An arginine projecting from a helix, with a histidine and a leucine beside it, marked the site studied on the cyclic-phosphate processing receiver domain-containing protein of Rubrobacter. The binder was an antibody Fv. Nothing was tested at the bench: all structures and effects on binding were predicted by a model.

Target sequence: METRNQNAAESPVRLWLDDLRPVPDGWTWVKTVEEAVSLIENGRVAEASLDHDLGEGTQEGHRLVLWMAEHGLWPSEAISVHSSNPPGAERMCAVIERYGPYRRIRGTRRFVAVM

Starting Fv: VH: EVQLVQSGAEVKKPGASVKVSCKASGYDFEFSFMYWVRQAPGQGLEWIGEIDPWDGKTNFNEKFKSRATLTVDTSTSTAYLELSSLRSEDTAVYYCARGLNFSYWGQGTLVTVSS VL: DIQMTQSPSSLSASVGDRVTITCKASQNIYSWLAWFQQKPGKAPKGLIYSASSLQSGVPSRFSGSGSGTDFTLTISSLQPEDFATYYCQQQYSIPYTFGQGTKVEIK

Modelled complex:
Amino acid sequence: METRNQNAAESPVRLWLDDLRPVPDGWTWVKTVEEAVSLIENGRVAEASLDHDLGEGTQEGHRLVLWMAEHGLWPSEAISVHSSNPPGAERMCAVIERYGPYRRIRGTRRFVAVM
Amino acid sequence: EVQLVQSGAEVKKPGASVKVSCKASGYDFEFSFMYWVRQAPGQGLEWIGEIDPWDGKTNFNEKFKSRATLTVDTSTSTAYLELSSLRSEDTAVYYCARGLNFSYWGQGTLVTVSS
Amino acid sequence: DIQMTQSPSSLSASVGDRVTITCKASQNIYSWLAWFQQKPGKAPKGLIYSASSLQSGVPSRFSGSGSGTDFTLTISSLQPEDFATYYCQQQYSIPYTFGQGTKVEIK
Repeated sequence: METRNQNAAESPVRLWLDDLRPVPDGWTWVKTVEEAVSLIENGRVAEASLDHDLGEGTQEGHRLVLWMAEHGLWPSEAISVHSSNPPGAERMCAVIERYGPYRRIRGTRRFVAVM
Repeated sequence: EVQLVQSGAEVKKPGASVKVSCKASGYDFEFSFMYWVRQAPGQGLEWIGEIDPWDGKTNFNEKFKSRATLTVDTSTSTAYLELSSLRSEDTAVYYCARGLNFSYWGQGTLVTVSS
Repeated sequence: DIQMTQSPSSLSASVGDRVTITCKASQNIYSWLAWFQQKPGKAPKGLIYSASSLQSGVPSRFSGSGSGTDFTLTISSLQPEDFATYYCQQQYSIPYTFGQGTKVEIK
């Protein structure tokens, strides 16, 4: 079995949370809240882009944002909401704006770390 | 500090309804789910349901769905559980709990249903 | 509904003992498992979330492990204040079901 030494060599993760929409080049695709939590807990996520609607029988994206707020664990550089569900996206953005260590890019659903 | 303070003990007859209140302080009430859990004397814990104070959306354990109503009053930071058509087996301590990890609990409200 | 089965239902132990309690889920809940402590007449108190993450203010003698369907709570050196009933709860899907409890009693 090959020894995993990836934590020491790996650079920041760019996390794409979406059950259906294709991941952008260079991003890590996860389809569920629990997969996203696993990566964020490791402290290596620099940026995340989050959908709200993640399919039937699984937790929705706003639960991830609430989890991050409750534990004070956030992507280190930036977070975005790319959901086409306006009430869900509004809820996620409100939590990020209130509790996240970011400022919102005007006119967008993108938040960047405060220096 | 986060506090959840529940209304006092109730004695009810079968067929009646009860409404238990849970007043929250020490956090932004609208940004955290409120859960309701009960415990019959000498028994384990049973999840009743949840309410998102942001929009009032609820989810229930199907066992209670036809008889339970969860509401919030954001102006007073108070959550309510109403349980109708009470039976003797509804005799229990009813708890509110805040946050996705059930991190903060109210002191409990004993509801006794007896003829 | 996801059934949560705890073992043992009760145990007797002495101060200083290592105590292990197990919890088994009827289906994969990944790491969405919490542990609670409850003393008579009191509300439950959170100990562990996400299977292994210690709640703030909880002594380090408490630890949790496991993922998927099999989970363990360990108390490395039992103290007098640890005699209580312990519950696991899956937080993966509604209804968020609890195990039946494990009562830890003084030997």

Antibody residues carry the prefix H: or L: for the heavy or light chain and are numbered sequentially along each; target residues have no prefix. In the starting model that arginine, Arg63, lay between a patch bearing Arg91, Arg98 and Tyr99, which faced the heavy chain, and a helix bearing Glu34 and Val37, which faced the light chain. Each design was made from, and compared with, the best one so far, called the reference.

## Design 1: H:E50W

The substitution H:E50W in CDR-H2 was predicted to weaken binding. H:Glu50 had formed a salt bridge with Arg63, and with tryptophan in its place the model found no reliable binding arrangement. The bulky, neutral indole probably could not replace a carboxylate as the arginine's partner.

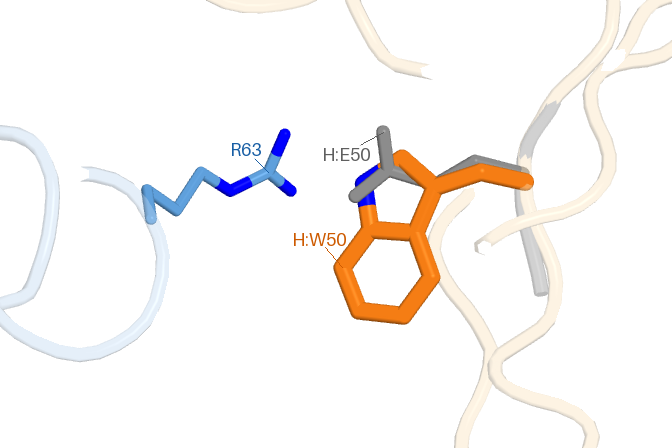
H:E50W overlaid on the reference pose near Arg63, with the old side chain in gray, the new one in orange and the target in blue. Each close-up shows one of several predicted models, with close polar atoms joined by dashes; the description keeps to bonds found in a majority of the models.

## Design 2: L:S50K

In CDR-L2, L:S50K was favored by the calculation. L:Ser50 had only grazed Glu41 and Trp67, whereas the lysine lay against Val37 and formed a salt bridge with Glu41. Its long hydrocarbon stem and charged tip appeared to suit a surface where a nonpolar residue adjoined an acidic one. This design became the reference.

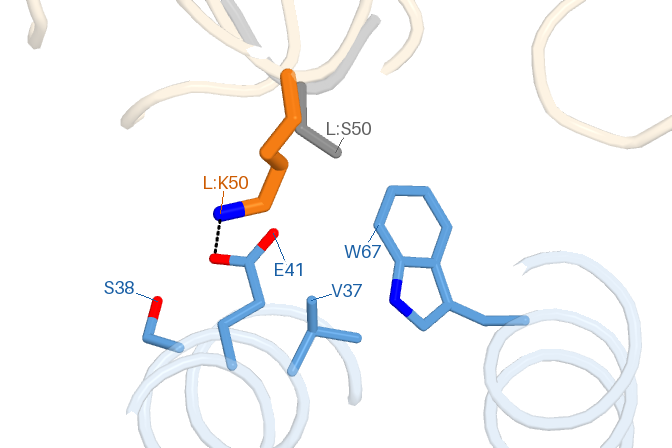
L:S50K beside target residues Val37, Ser38, Glu41 and Trp67.

## Design 3: H:D28S

H:D28S, in CDR-H1, was predicted to impair binding severely. H:Asp28 had paired with the charge of Arg98 while both hydrogen bonding to and resting against Tyr99. The variant could not be placed with confidence, suggesting that a short, neutral hydroxyl was no substitute for the carboxylate.

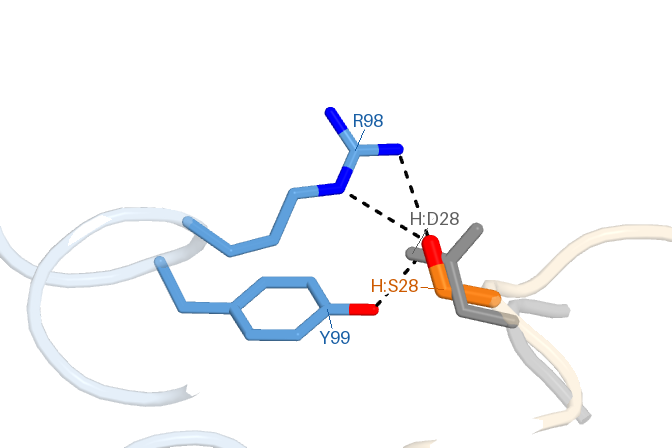
H:D28S with target residues Arg98 and Tyr99.

## Design 4: H:D28L, H:F33Y, H:D55Q, H:N101F

Together, H:D28L, H:F33Y, H:D55Q and H:N101F were computed to be highly unfavorable. In the reference, H:Asp28 engaged Arg98 and Tyr99, H:Phe33 lay against His62, Arg63 and Leu66, and H:Asn101 hydrogen bonded to His71; H:Asp55 had no lasting contact. No dependable structure emerged. Loss of H:Asp28 was a plausible cause, given design 3, but the substitutions could not be judged separately.

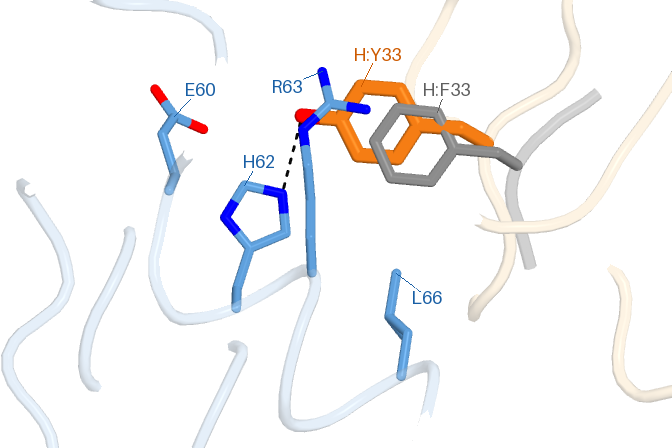
H:F33Y among target residues Glu60, His62, Arg63 and Leu66.

## Design 5: H:G99H

The calculation strongly disfavored H:G99H in CDR-H3. H:Gly99 had made only glancing contact with Glu70, and the variant's position on the target was uncertain, so contacts did not explain the result. An imidazole may have crowded the loop or altered a backbone shape that glycine allowed.

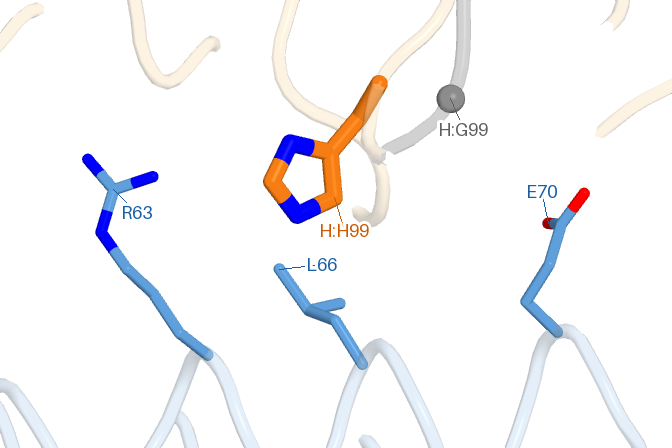
H:G99H near target residues Arg63, Leu66 and Glu70.

## Design 6: H:G99E

At the same position, H:G99E was predicted to destabilize the complex greatly. The glycine's marginal contact with Glu70 gave way to a poorly defined interface. Repulsion from Glu70 may have contributed, but the similar result with histidine pointed to limited space or backbone freedom.

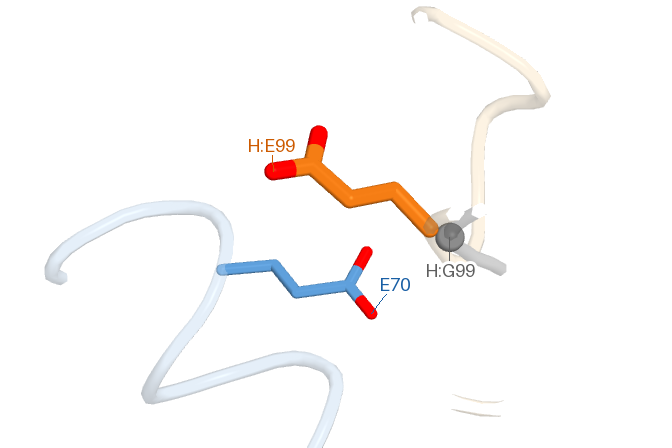
H:G99E overlaid on the reference pose beside target Glu70.

## Design 7: H:F31L, H:E50W, H:N101S, L:K50I

Combining H:F31L, H:E50W, H:N101S and L:K50I was predicted to weaken binding sharply. These substitutions removed the aromatic ring lying on Ala94, Val95, Arg98 and Tyr99, the charged partners of Arg63 and Glu41, and the amide bonded to His71. The model offered no trustworthy pose. Only H:E50W had been examined alone, and the share of each substitution remained unknown.

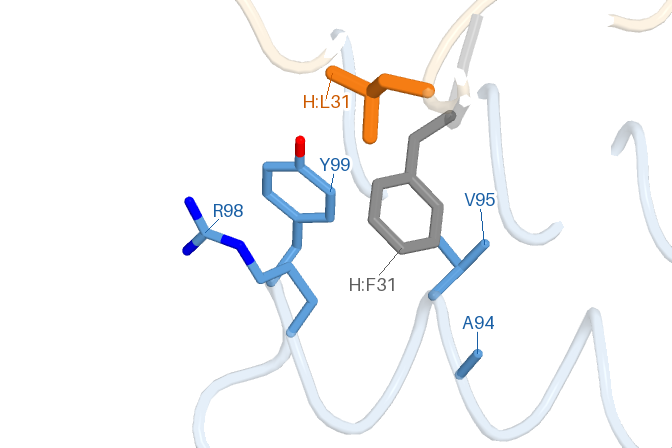
H:F31L overlaid on the reference pose with target residues Ala94, Val95, Arg98 and Tyr99.

## Design 8: H:D52E

The CDR-H2 substitution H:D52E was heavily disfavored by the calculation. H:Asp52 had formed a salt bridge with Arg91, and the glutamate variant did not settle convincingly on the target. Because the charge was unchanged, the added methylene was the likely problem, implying a tight constraint on side-chain length.

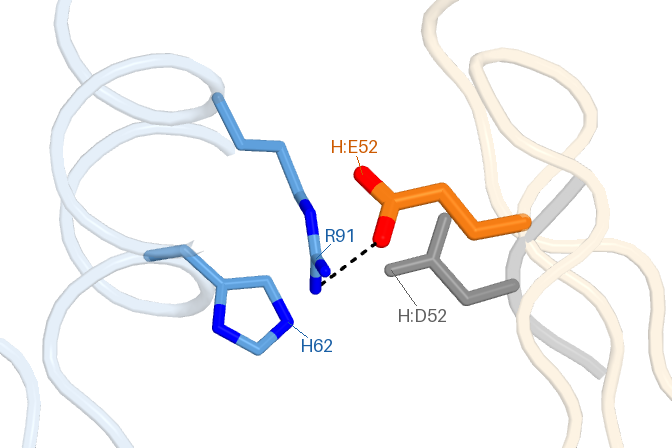
H:D52E with target residues His62 and Arg91.

## Design 9: H:D28I, H:F33T, H:N101F, L:W32R

A design carrying H:D28I, H:F33T, H:N101F and L:W32R was predicted to impair binding greatly. It replaced the heavy-chain residues that met Arg98, Leu66 and His71, along with L:Trp32, which had covered Glu34, Val37 and Trp67. Its own contacts could not be assigned reliably. Losing charge pairing and aromatic packing across the site probably accounted for the outcome, though no single cause was isolated.

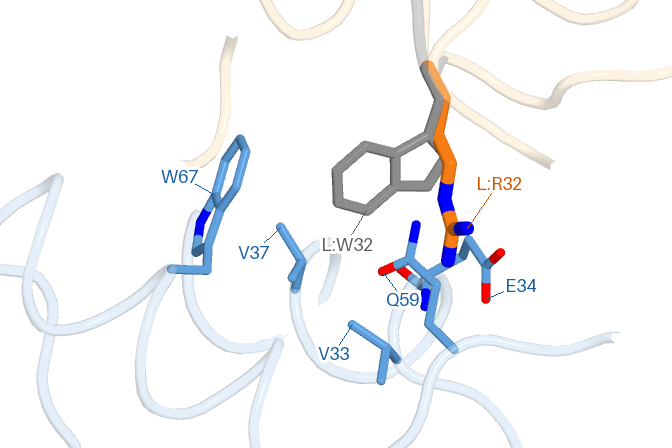
L:W32R overlaid on the reference pose near target residues Val33, Glu34, Val37, Gln59 and Trp67.

## Design 10: H:F31D

H:F31D in CDR-H1 was computed to be very unfavorable. H:Phe31 had rested on Ala94, Val95, Arg98 and Tyr99, and no clear binding mode survived its replacement. Despite the nearby arginine, this patch seemed to need a broad ring, and a small carboxylate would be costly to bury against alanine and valine.

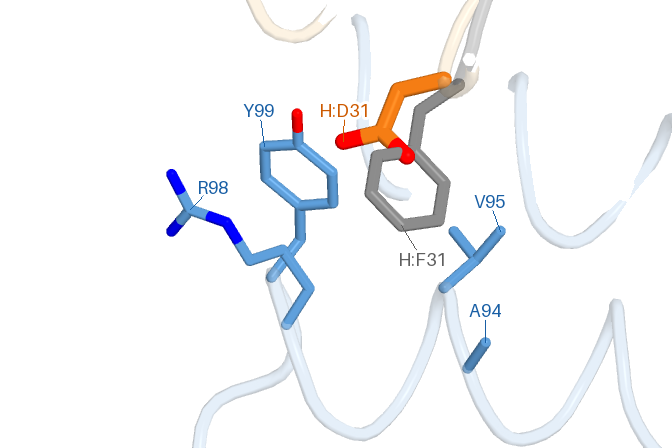
H:F31D overlaid on the reference pose against target residues Ala94, Val95, Arg98 and Tyr99.

## Design 11: H:D28W

H:D28W was predicted to destabilize the complex severely. Without the aspartate's bonds to Arg98 and Tyr99, the model again could not orient the Fv with any certainty. Both a small polar residue and a large aromatic one had now fared badly here, which implicated the missing carboxylate more than size.

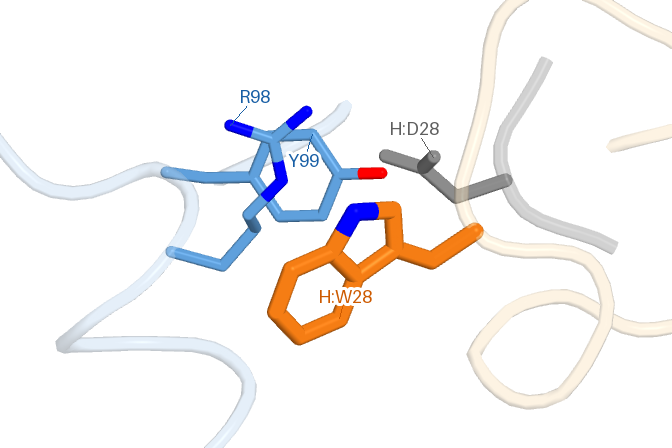
H:D28W beside target residues Arg98 and Tyr99.

## Design 12: H:F31Y, H:F33Y, H:L100Q, L:Y96W

Together, H:F31Y, H:F33Y, H:L100Q and L:Y96W were predicted to strengthen binding. H:Tyr31 kept the packing on Ala94, Val95, Arg98 and Tyr99. H:Tyr33 still lay against Arg63 and Leu66 and now hydrogen bonded to His62 and Arg63, as suits a ring with a polar tip, although it no longer packed against His62.

In CDR-H3, H:Gln100 retained the leucine's contact with Leu66 and its backbone hydrogen bond to Glu70, but not its packing against Arg63, Trp67 and Glu70. In CDR-L3, L:Trp96 leaned on Thr58, whereas the tyrosine had hydrogen bonded to Arg63. A hydrogen bond from L:Tyr49 to His71 was also lost. The new bonds of H:Tyr33 may have offset these losses, but the gain could be credited only to the whole set, which was carried into the new reference.

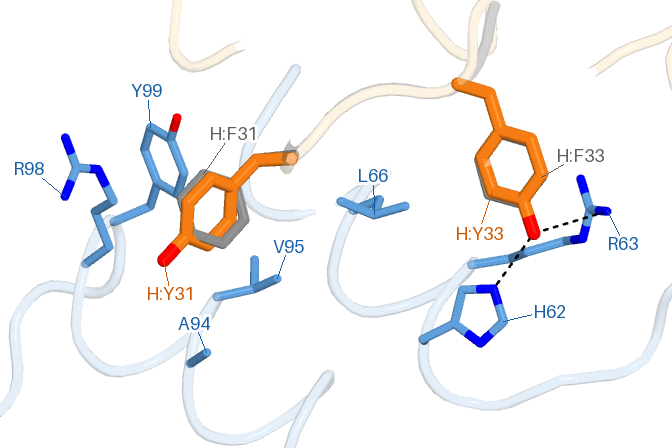
H:F31Y and H:F33Y with target residues His62, Arg63, Leu66, Ala94, Val95, Arg98 and Tyr99.

## Design 13: H:P53A

H:P53A in CDR-H2 was predicted to improve binding. Neither proline nor alanine made lasting contact with the target. Elsewhere, the backbone of H:Tyr31 gained a hydrogen bond to Arg91, H:Tyr33 settled against His62, and H:Gln100 reached Trp67. Releasing the proline's constraint may have let the neighboring loops seat more closely. The alanine was kept in the reference.

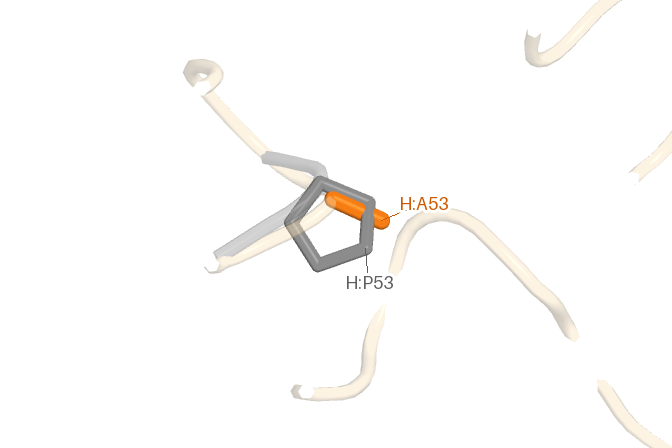
H:P53A, with no target residue close enough to be drawn.

## Design 14: L:W32R

On its own, L:W32R in CDR-L1 was disfavored by the calculation. The arginine stayed against Glu34 and formed a salt bridge with it, but lacked the tryptophan's contacts with Val37 and Trp67. L:Lys50 gained packing on Glu41, while H:Tyr33 lost its packing on His62 and its hydrogen bond to Arg63, and H:Gln100 left Trp67. The new charge pair apparently did not repay the loss of the indole's broad surface.

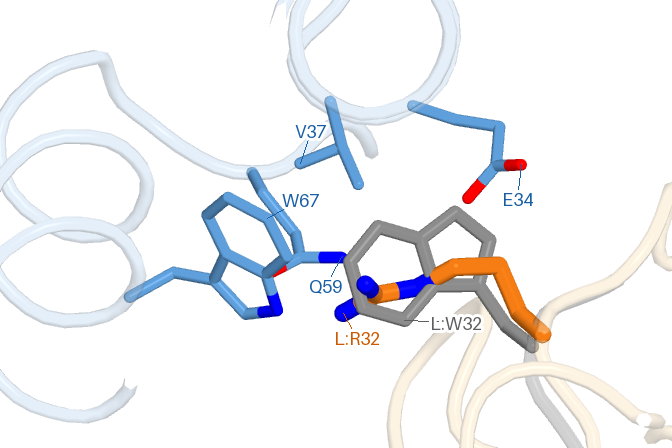
L:W32R among target residues Glu34, Val37, Gln59 and Trp67.

## Design 15: H:G99P

H:G99P was predicted to weaken binding. Proline lost the glycine's faint contact with Glu70, and the contacts around it shifted. The antibody's H:Arg98 formed a salt bridge with Glu70 and H:Asn101 packed against Glu70 and His71, but H:Gln100 lost Leu66, Trp67 and its backbone hydrogen bond to Glu70. As with histidine and glutamate, the result suggested that glycine best supported the shape of CDR-H3.

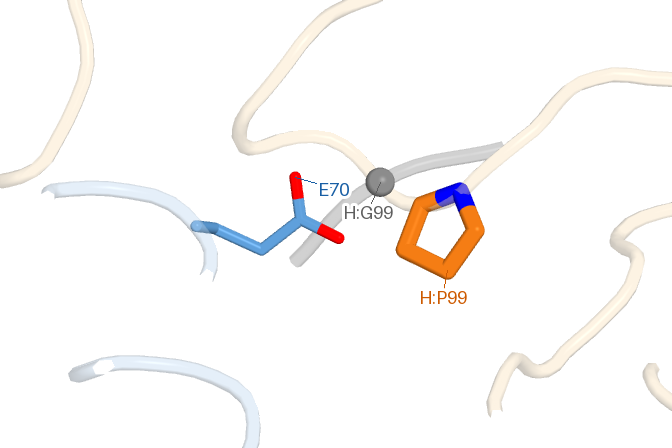
H:G99P near target Glu70.

## Design 16: L:I94H

In CDR-L3, L:I94H was computed to be unfavorable. L:Ile94 had rested against Thr58, whereas histidine merely brushed Arg63. H:Gln100 gained a hydrogen bond to the backbone of Arg63 but withdrew from Leu66 and Trp67, and H:Ser103 lost its hydrogen bond to Glu70. The branched aliphatic side chain probably fitted the threonine better and may have helped position CDR-H3 indirectly.

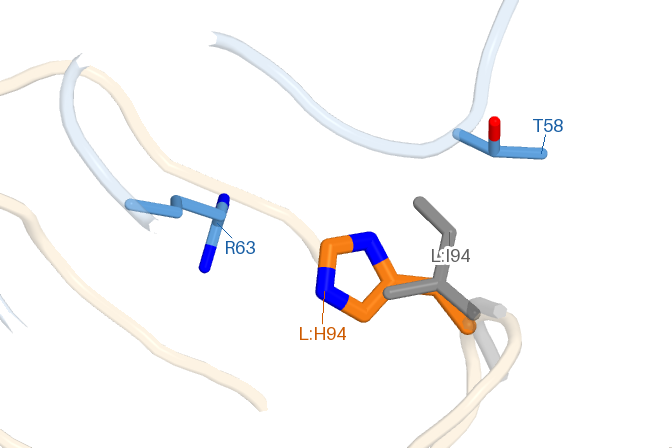
L:I94H with target residues Thr58 and Arg63.

## Design 17: H:Y31T

The calculation strongly disfavored H:Y31T. H:Tyr31 had covered Ala94, Val95, Arg98 and Tyr99 while its backbone bonded to Arg91, and the threonine variant yielded no credible arrangement. Like aspartate, threonine was presumably too small to span the patch that either aromatic ring had filled.

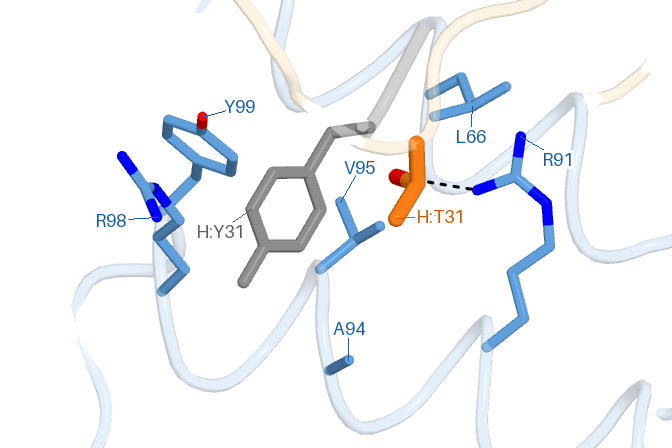
H:Y31T near target residues Leu66, Arg91, Ala94, Val95, Arg98 and Tyr99.

## The resulting interface

Design 13 was the best overall, carrying H:F31Y, H:F33Y, H:P53A, H:L100Q, L:S50K and L:Y96W. The calculation favored it greatly over the starting Fv, although its interface was predicted with only moderate confidence.

Final Fv: VH: EVQLVQSGAEVKKPGASVKVSCKASGYDFEYSYMYWVRQAPGQGLEWIGEIDAWDGKTNFNEKFKSRATLTVDTSTSTAYLELSSLRSEDTAVYYCARGQNFSYWGQGTLVTVSS VL: DIQMTQSPSSLSASVGDRVTITCKASQNIYSWLAWFQQKPGKAPKGLIYKASSLQSGVPSRFSGSGSGTDFTLTISSLQPEDFATYYCQQQYSIPWTFGQGTKVEIK

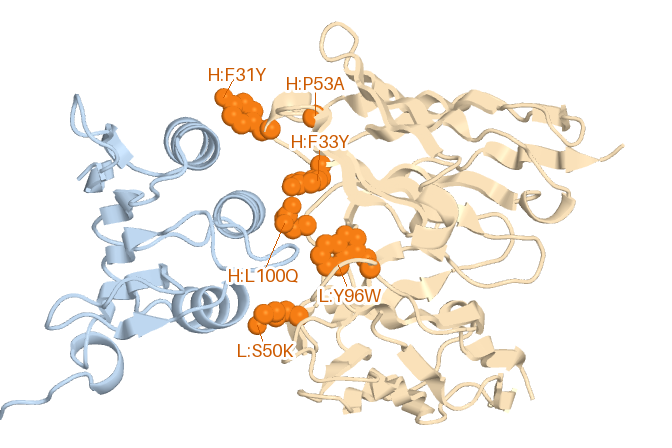
The final complex, with the target in pale blue, the Fv in pale orange and the side chains that differ from the start as orange spheres.

The predictions favored a binder that met the target's arginines with carboxylates: H:Asp28 for Arg98, H:Glu50 for Arg63 and H:Asp52 for Arg91. Lysines answered its acidic residues, L:Lys50 at Glu41 and H:Lys57, which was never varied, at Glu60. Aromatic rings covered the helical surfaces, with phenylalanine or tyrosine at H:31 over Ala94 and Val95, H:Tyr33 at His62, Arg63 and Leu66, and L:Trp32 over Val37 and Trp67. Glycine at H:99, alanine at H:53 and isoleucine at L:94 appeared to support this fit. The calculations argued against removing the carboxylates, lengthening H:Asp52, adding a side chain at H:99, or exchanging the rings at H:31 and L:32 for small or charged residues, even where a new salt bridge could form.